Researcher: The target is a zinc finger protein from Kutzneria, possibly a single domain of it. Its site is mostly loops, with a helix and a short stretch of strand.

Target sequence: MPAATWWPSVVQGHVMHLPETVAGRPRTIRHSGGEAIVAVCRSWVRPPAGEAAGEHCPDCVEVASALAP

Starting 76-residue minibinder: SEFERFLEEKERELKRRFDRALKERDIEKAENAFESIVAEKARKAVRISGELDELVDEQNIKLFDLFKKYKEAIEN

Structure prediction before any mutation:
Amino acid sequence: MPAATWWPSVVQGHVMHLPETVAGRPRTIRHSGGEAIVAVCRSWVRPPAGEAAGEHCPDCVEVASALAP
Amino acid sequence: SEFERFLEEKERELKRRFDRALKERDIEKAENAFESIVAEKARKAVRISGELDELVDEQNIKLFDLFKKYKEAIEN
């Protein structure tokens, strides 16, 4: 099991974010085009296509560091 | 409220940056603008209250719809 799951931004696909989870599921919000998955930094993400790689969002890194045991 | 005024200022700033990206037909500039403004709003909200995250998310819905319109205009 990976320690963290990084997902690409819907807007900038080369920037990776951490999805915020609620009860073990990604948090979603509803917009005119459907549902968006929200990162801990409030950016929007989509599930990776399997080979997604990119820069880790600094704000998400900061949040992850604060939550580490 | 003061935070709502901040959000209005960021909306105006983002629209200005979108207009510039459209004139230049530069989609990356519009993408950078959206992500930068989202990040700035989120950082400000975190220092104040979790209830402000909901205001940020609601504005992001509006601004993403606007981004899609600009993206279509830039690409067509």

Modeller: The binder meets that site with helices 2 and 3. All structures and binding outcomes here are computed, not measured. Each round is compared with the baseline, the best design so far.

Researcher: What would you expect from A39E+F67N? Binder A39 grazes target D59, and F67 rests on target V11.

Modeller: Expect much weaker binding. No reliable complex emerges. An acid near target D59 and lost hydrophobic cover on target V11 could each be responsible.

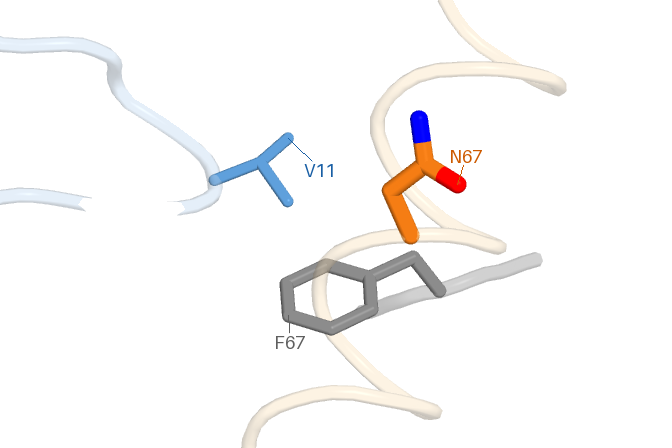
F67N beside target V11, with the old side chain gray, the new orange and target residues blue. Dashes in these pictures mark polar contacts in a single prediction; some don't hold up in repeat predictions, and the text doesn't count them.

Researcher: Would binding suffer with N32L+A42W+V56Q? N32 hydrogen-bonds to target Q12, while A42 and V56 lie against target R42.

Modeller: Yes, predicted binding suffers badly. The binder has no convincing placement, and the three effects cannot be separated.

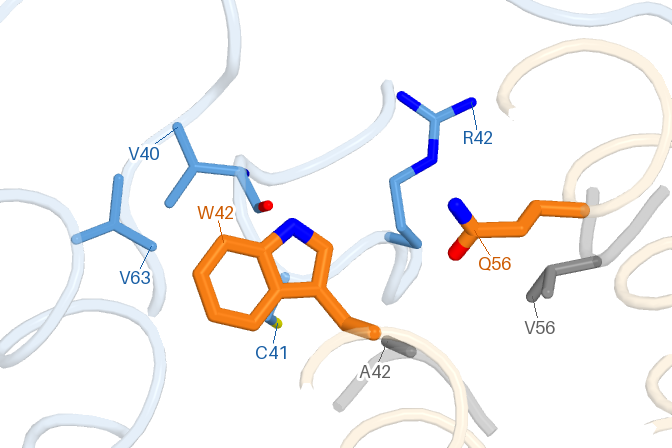
A42W+V56Q with target V40, C41, R42 and V63.

Researcher: Would I regret ordering A39G+D53N? A39 brushes target D59, and D53 leans on target R42.

Modeller: No, predicted binding improves, and this becomes the baseline. G39 skims target C41 and D59, N53 stays against target R42, and binder A42 gains target C41. Removing a methyl may let helix 2 settle closer, though either substitution could account for the gain.

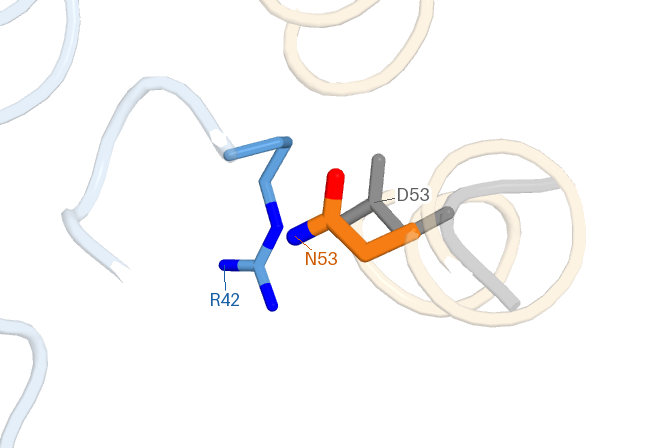
D53N beside target R42.

Researcher: Does R47Q+D57S favour or disfavour binding? R47 forms a salt bridge with target E62, and D57 with target R42.

Modeller: It disfavours binding in the model. Q47 has no stable partner, and S57 only grazes target I29, V38 and R42. New links from binder E35 to target H17 and binder E54 to target R27 apparently cannot replace the lost charge pairs.

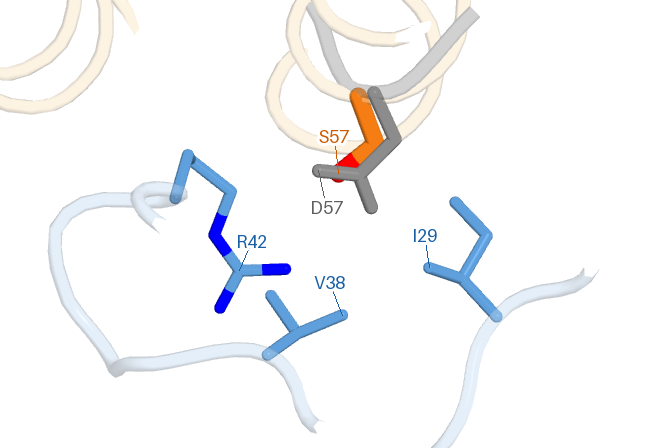
D57S with target I29, V38 and R42.

Researcher: Is F3I beneficial, detrimental or neutral? F3, in helix 1, has no lasting target contact.

Modeller: Strongly detrimental, by prediction. I3 also stays off the target, and binder A42 loses target R42. Direct contacts don't explain this; the binder's own packing may shift.

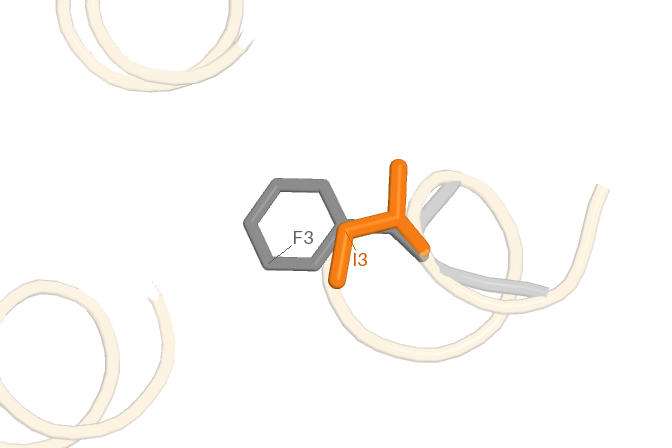
F3I, with no target residue near enough to draw.

Researcher: What should I expect from F67V, in helix 3, where the ring covers target V11?

Modeller: Expect stronger binding, so it joins the baseline. V67 still meets target V11, whose backbone now hydrogen-bonds to binder K71. Binder E35 gains a hydrogen bond to target H17 but stops pressing on target V11 and Q12, and binder I61 leaves target I29. The smaller hydrophobe may allow a useful repositioning.

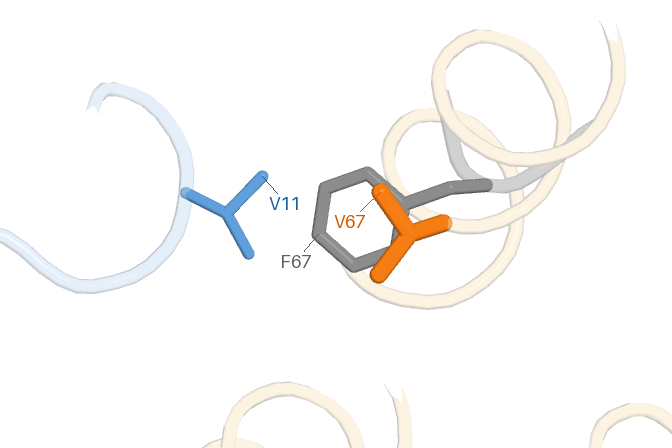
F67V beside target V11.

Researcher: Would F34K+E35Q hurt binding? F34 sits on target V11, and E35 hydrogen-bonds to target S9, H17 and S43.

Modeller: Yes, severely in the prediction, which finds no dependable arrangement. Lysine probably suits the valine poorly, and glutamine may weaken the polar network.

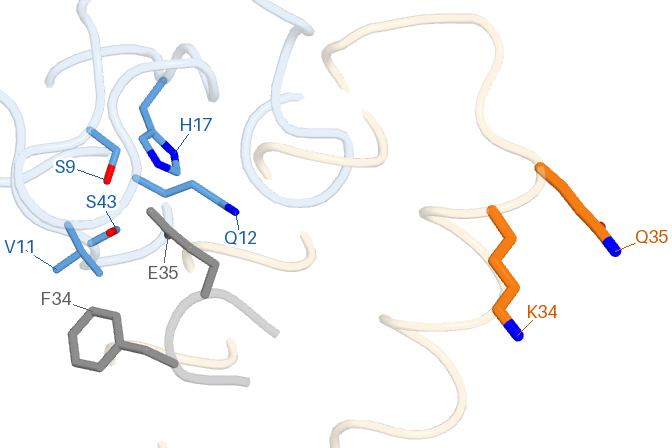
F34K+E35Q laid onto the earlier pose, with target S9, V11, Q12, H17 and S43.

Researcher: Is A42M+I61Y an order I'd regret? A42 touches target C41 and R42, and I61 touches target H31 and W44.

Modeller: Probably; predicted binding is far worse, with no trustworthy pose. Both side chains grow, so either might crowd the interface.

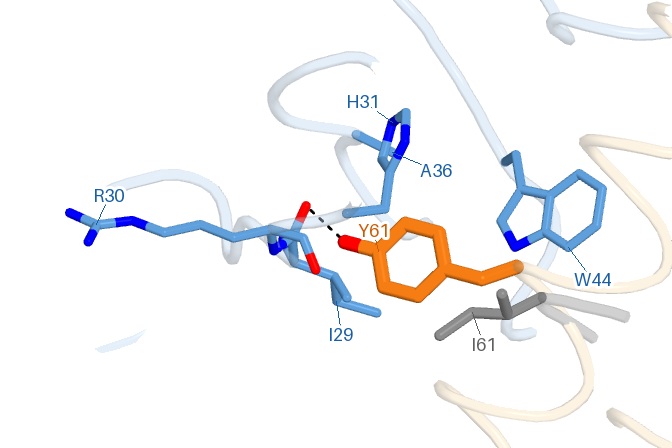
I61Y with target I29, R30, H31 and W44.

Researcher: Comment on V46R. V46 nestles against target V63, A66 and L67.

Modeller: It disfavours modelled binding. R46 retains only target V63, and contacts shift along helix 2, with binder V38 leaving target S43 and binder A42 leaving target C41. This nonpolar patch on the target helix likely prefers a hydrophobe to a long, charged chain.

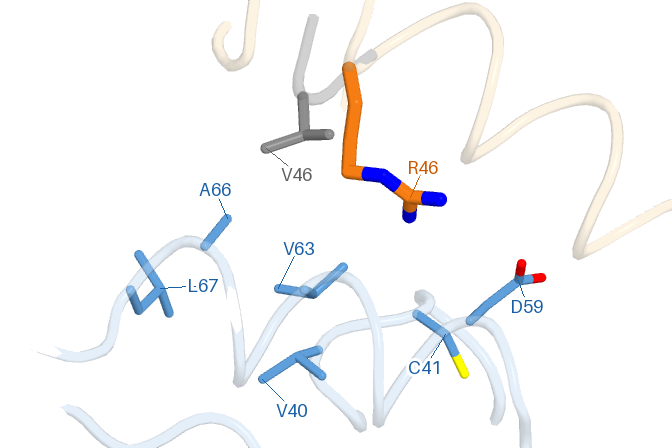
V46R with target D59, V63, A66 and L67.

Researcher: Choose a label for A42W alone, replacing the alanine against target C41 and R42.

Modeller: Highly detrimental, as computed. No credible complex forms, suggesting that an indole cannot fit where the methyl sits. That may also explain the earlier loss with N32L+A42W+V56Q.

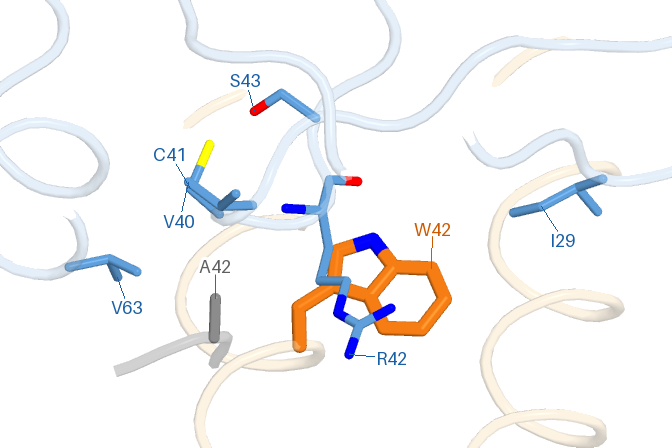
A42W with target V40, C41, R42, S43 and V63.

Researcher: What would E11R+E31K+N53L do? E11 has no steady target partner, E31 lies on target V11 and Q12, and N53 on target R42.

Modeller: Expect far weaker binding. The pose is too uncertain to read contacts from. The charge reversals might disturb the fold or the approach to the target, but no substitution is isolated.

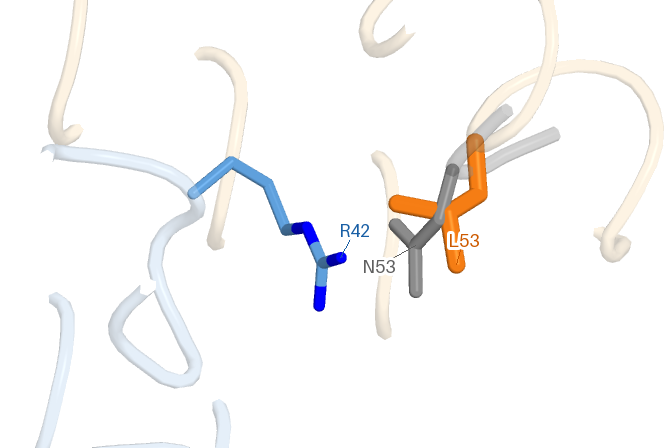
N53L laid onto the earlier pose, beside target R42.

Researcher: Would binding suffer under N32S+E72K? N32 hydrogen-bonds to target Q12, while E72 makes no persistent contact.

Modeller: Yes, the predicted drop is large. S32 hardly reaches target Q12, K72 finds no target partner, and binder R43 loses its packing against target D59. Serine may be too short for the hydrogen bond, though the charge reversal could contribute.

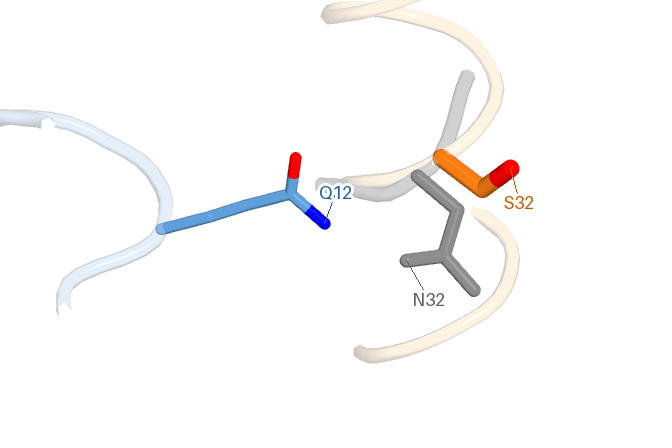
N32S beside target Q12.

Researcher: Would I regret E35A+R43E+N53D? E35 hydrogen-bonds to target S9, H17 and S43, R43 salt-bridges to target D59 and E62, and N53 touches target R42.

Modeller: Probably; computed binding falls sharply, leaving no reliable placement. Alanine cannot make those hydrogen bonds, and E43 would face two acids, so both are plausible causes.

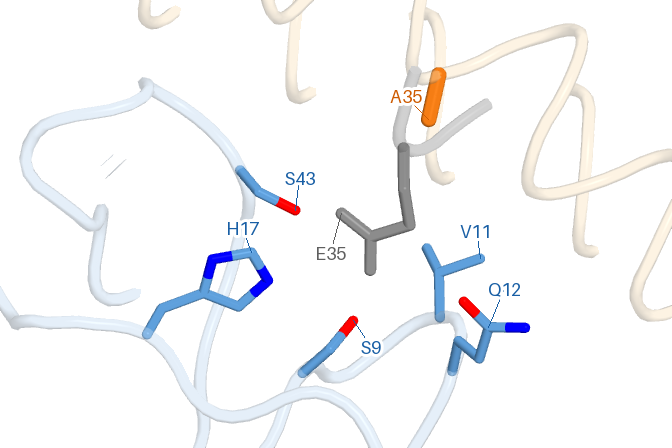
E35A laid onto the earlier pose, with target S9, H17 and S43.

Researcher: Does A42L favour or disfavour binding? Again, the alanine meets target C41 and R42.

Modeller: It strongly disfavours predicted binding, and the pose is unresolved. Leucine and tryptophan each fail alone despite being hydrophobic, which points to limited room.

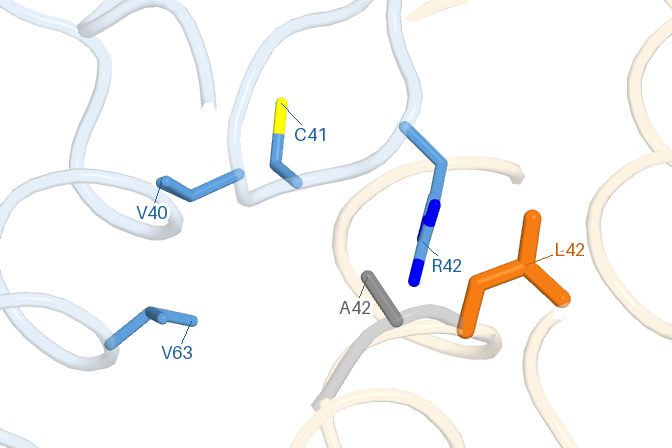
A42L with target V40, C41, R42 and V63.

Researcher: Which label fits G50P+N53L+V67W? G50 has no stable contact, N53 rests on target R42, and V67 on target V11.

Modeller: Beneficial in the prediction, and all three enter the baseline. P50 reaches target L67, L53 lies along target R42, and W67 covers target V11. Binder E35 and I61 recover their earlier packing, while binder N60 and K71 lose hydrogen bonds to the target backbone. Added nonpolar surface probably outweighs those losses, though no single substitution can take the credit.

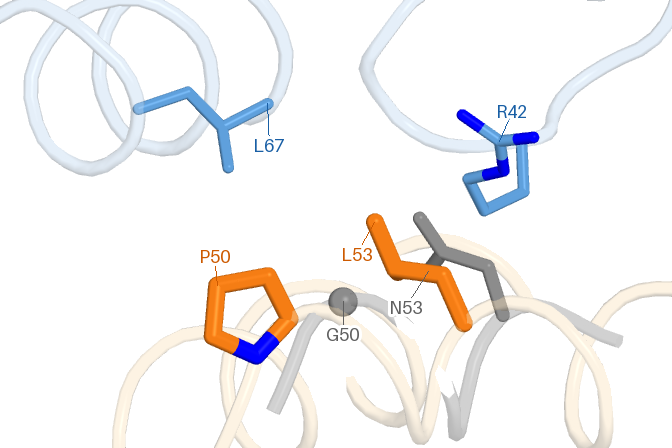
G50P+N53L with target R42 and L67.

Researcher: What do you expect of G39Y+L53R+D65S? G39 skims target C41 and D59, L53 contacts target R42, and D65 hydrogen-bonds to target S32.

Modeller: Expect much weaker binding. Y39 reaches target H17 and C57, R53 puts positive charge against target R42, and S65 loses the hydrogen bond. Binder R43, V46 and P50 all shed contacts with the target helix. Repulsion and wedging by tyrosine may both contribute.

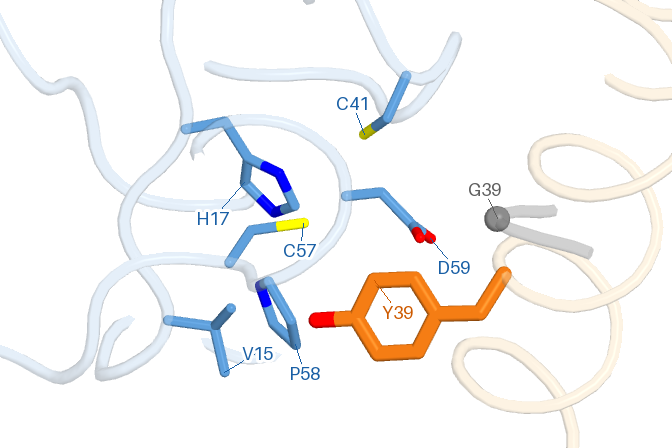
G39Y with target H17, C41, C57 and D59.

Researcher: Would E31D+A42D+D57I harm binding? E31 touches target V11 and Q12, A42 touches target C41 and R42, and D57 salt-bridges to that arginine.

Modeller: Yes, modelled binding is far poorer, without a convincing complex. Isoleucine cannot keep the salt bridge, and aspartate may be hard to bury in the alanine's space.

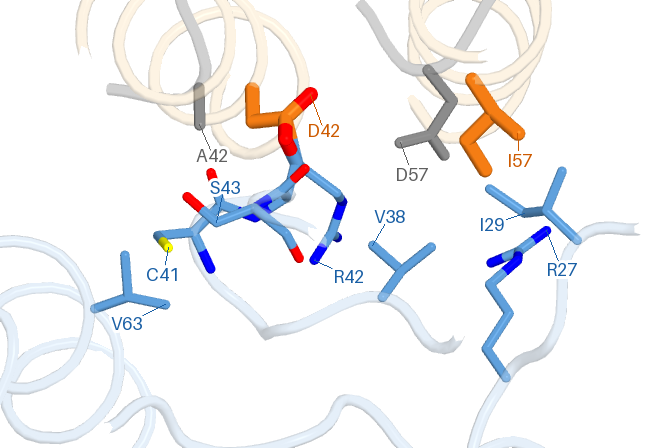
A42D+D57I with target R27, I29, C41 and R42.

Researcher: Which design comes out best overall?

Modeller: The one carrying A39G+G50P+D53L+F67W relative to the start. Its predicted binding is far better, and its interface is confidently modelled.

Final sequence: SEFERFLEEKERELKRRFDRALKERDIEKAENAFESIVGEKARKAVRISPELLELVDEQNIKLFDLWKKYKEAIEN

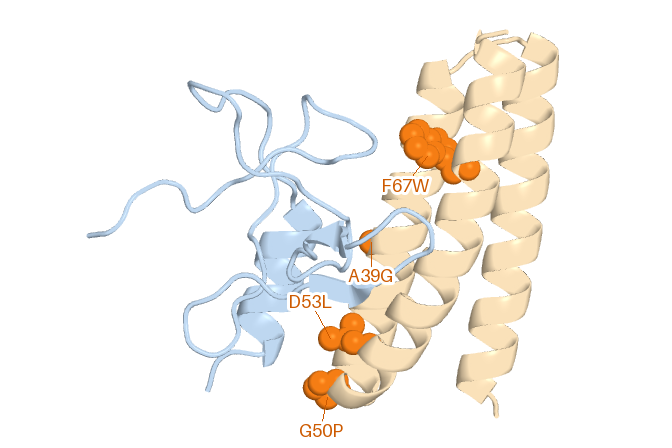
The final complex, with the target pale blue, the binder pale orange and side chains that differ from the start as orange spheres.

Researcher: So what does this target want from a binder?

Modeller: The predictions favour hydrophobic cover in three places: binder F34, F64 and W67 around target V11; binder I61 against target I29, H31 and W44; and binder V46 and P50 on the target helix. Valine also serves at binder position 67.

Around target R42, they favour binder V38, L53 and V56 for packing, D57 for opposite charge, and a small alanine at binder position 42. The best designs also have glycine at binder position 39. They keep binder R43 and R47 facing target D59 and E62, and hydrogen bonds from binder N32, E35 and D65, though that evidence comes from combined substitutions.

The predictions argue against bulk at binder position 42, arginine at 46, like charges facing each other, and stripping out polar partners. Keep binder F3 too, even though it makes no steady contact with the target.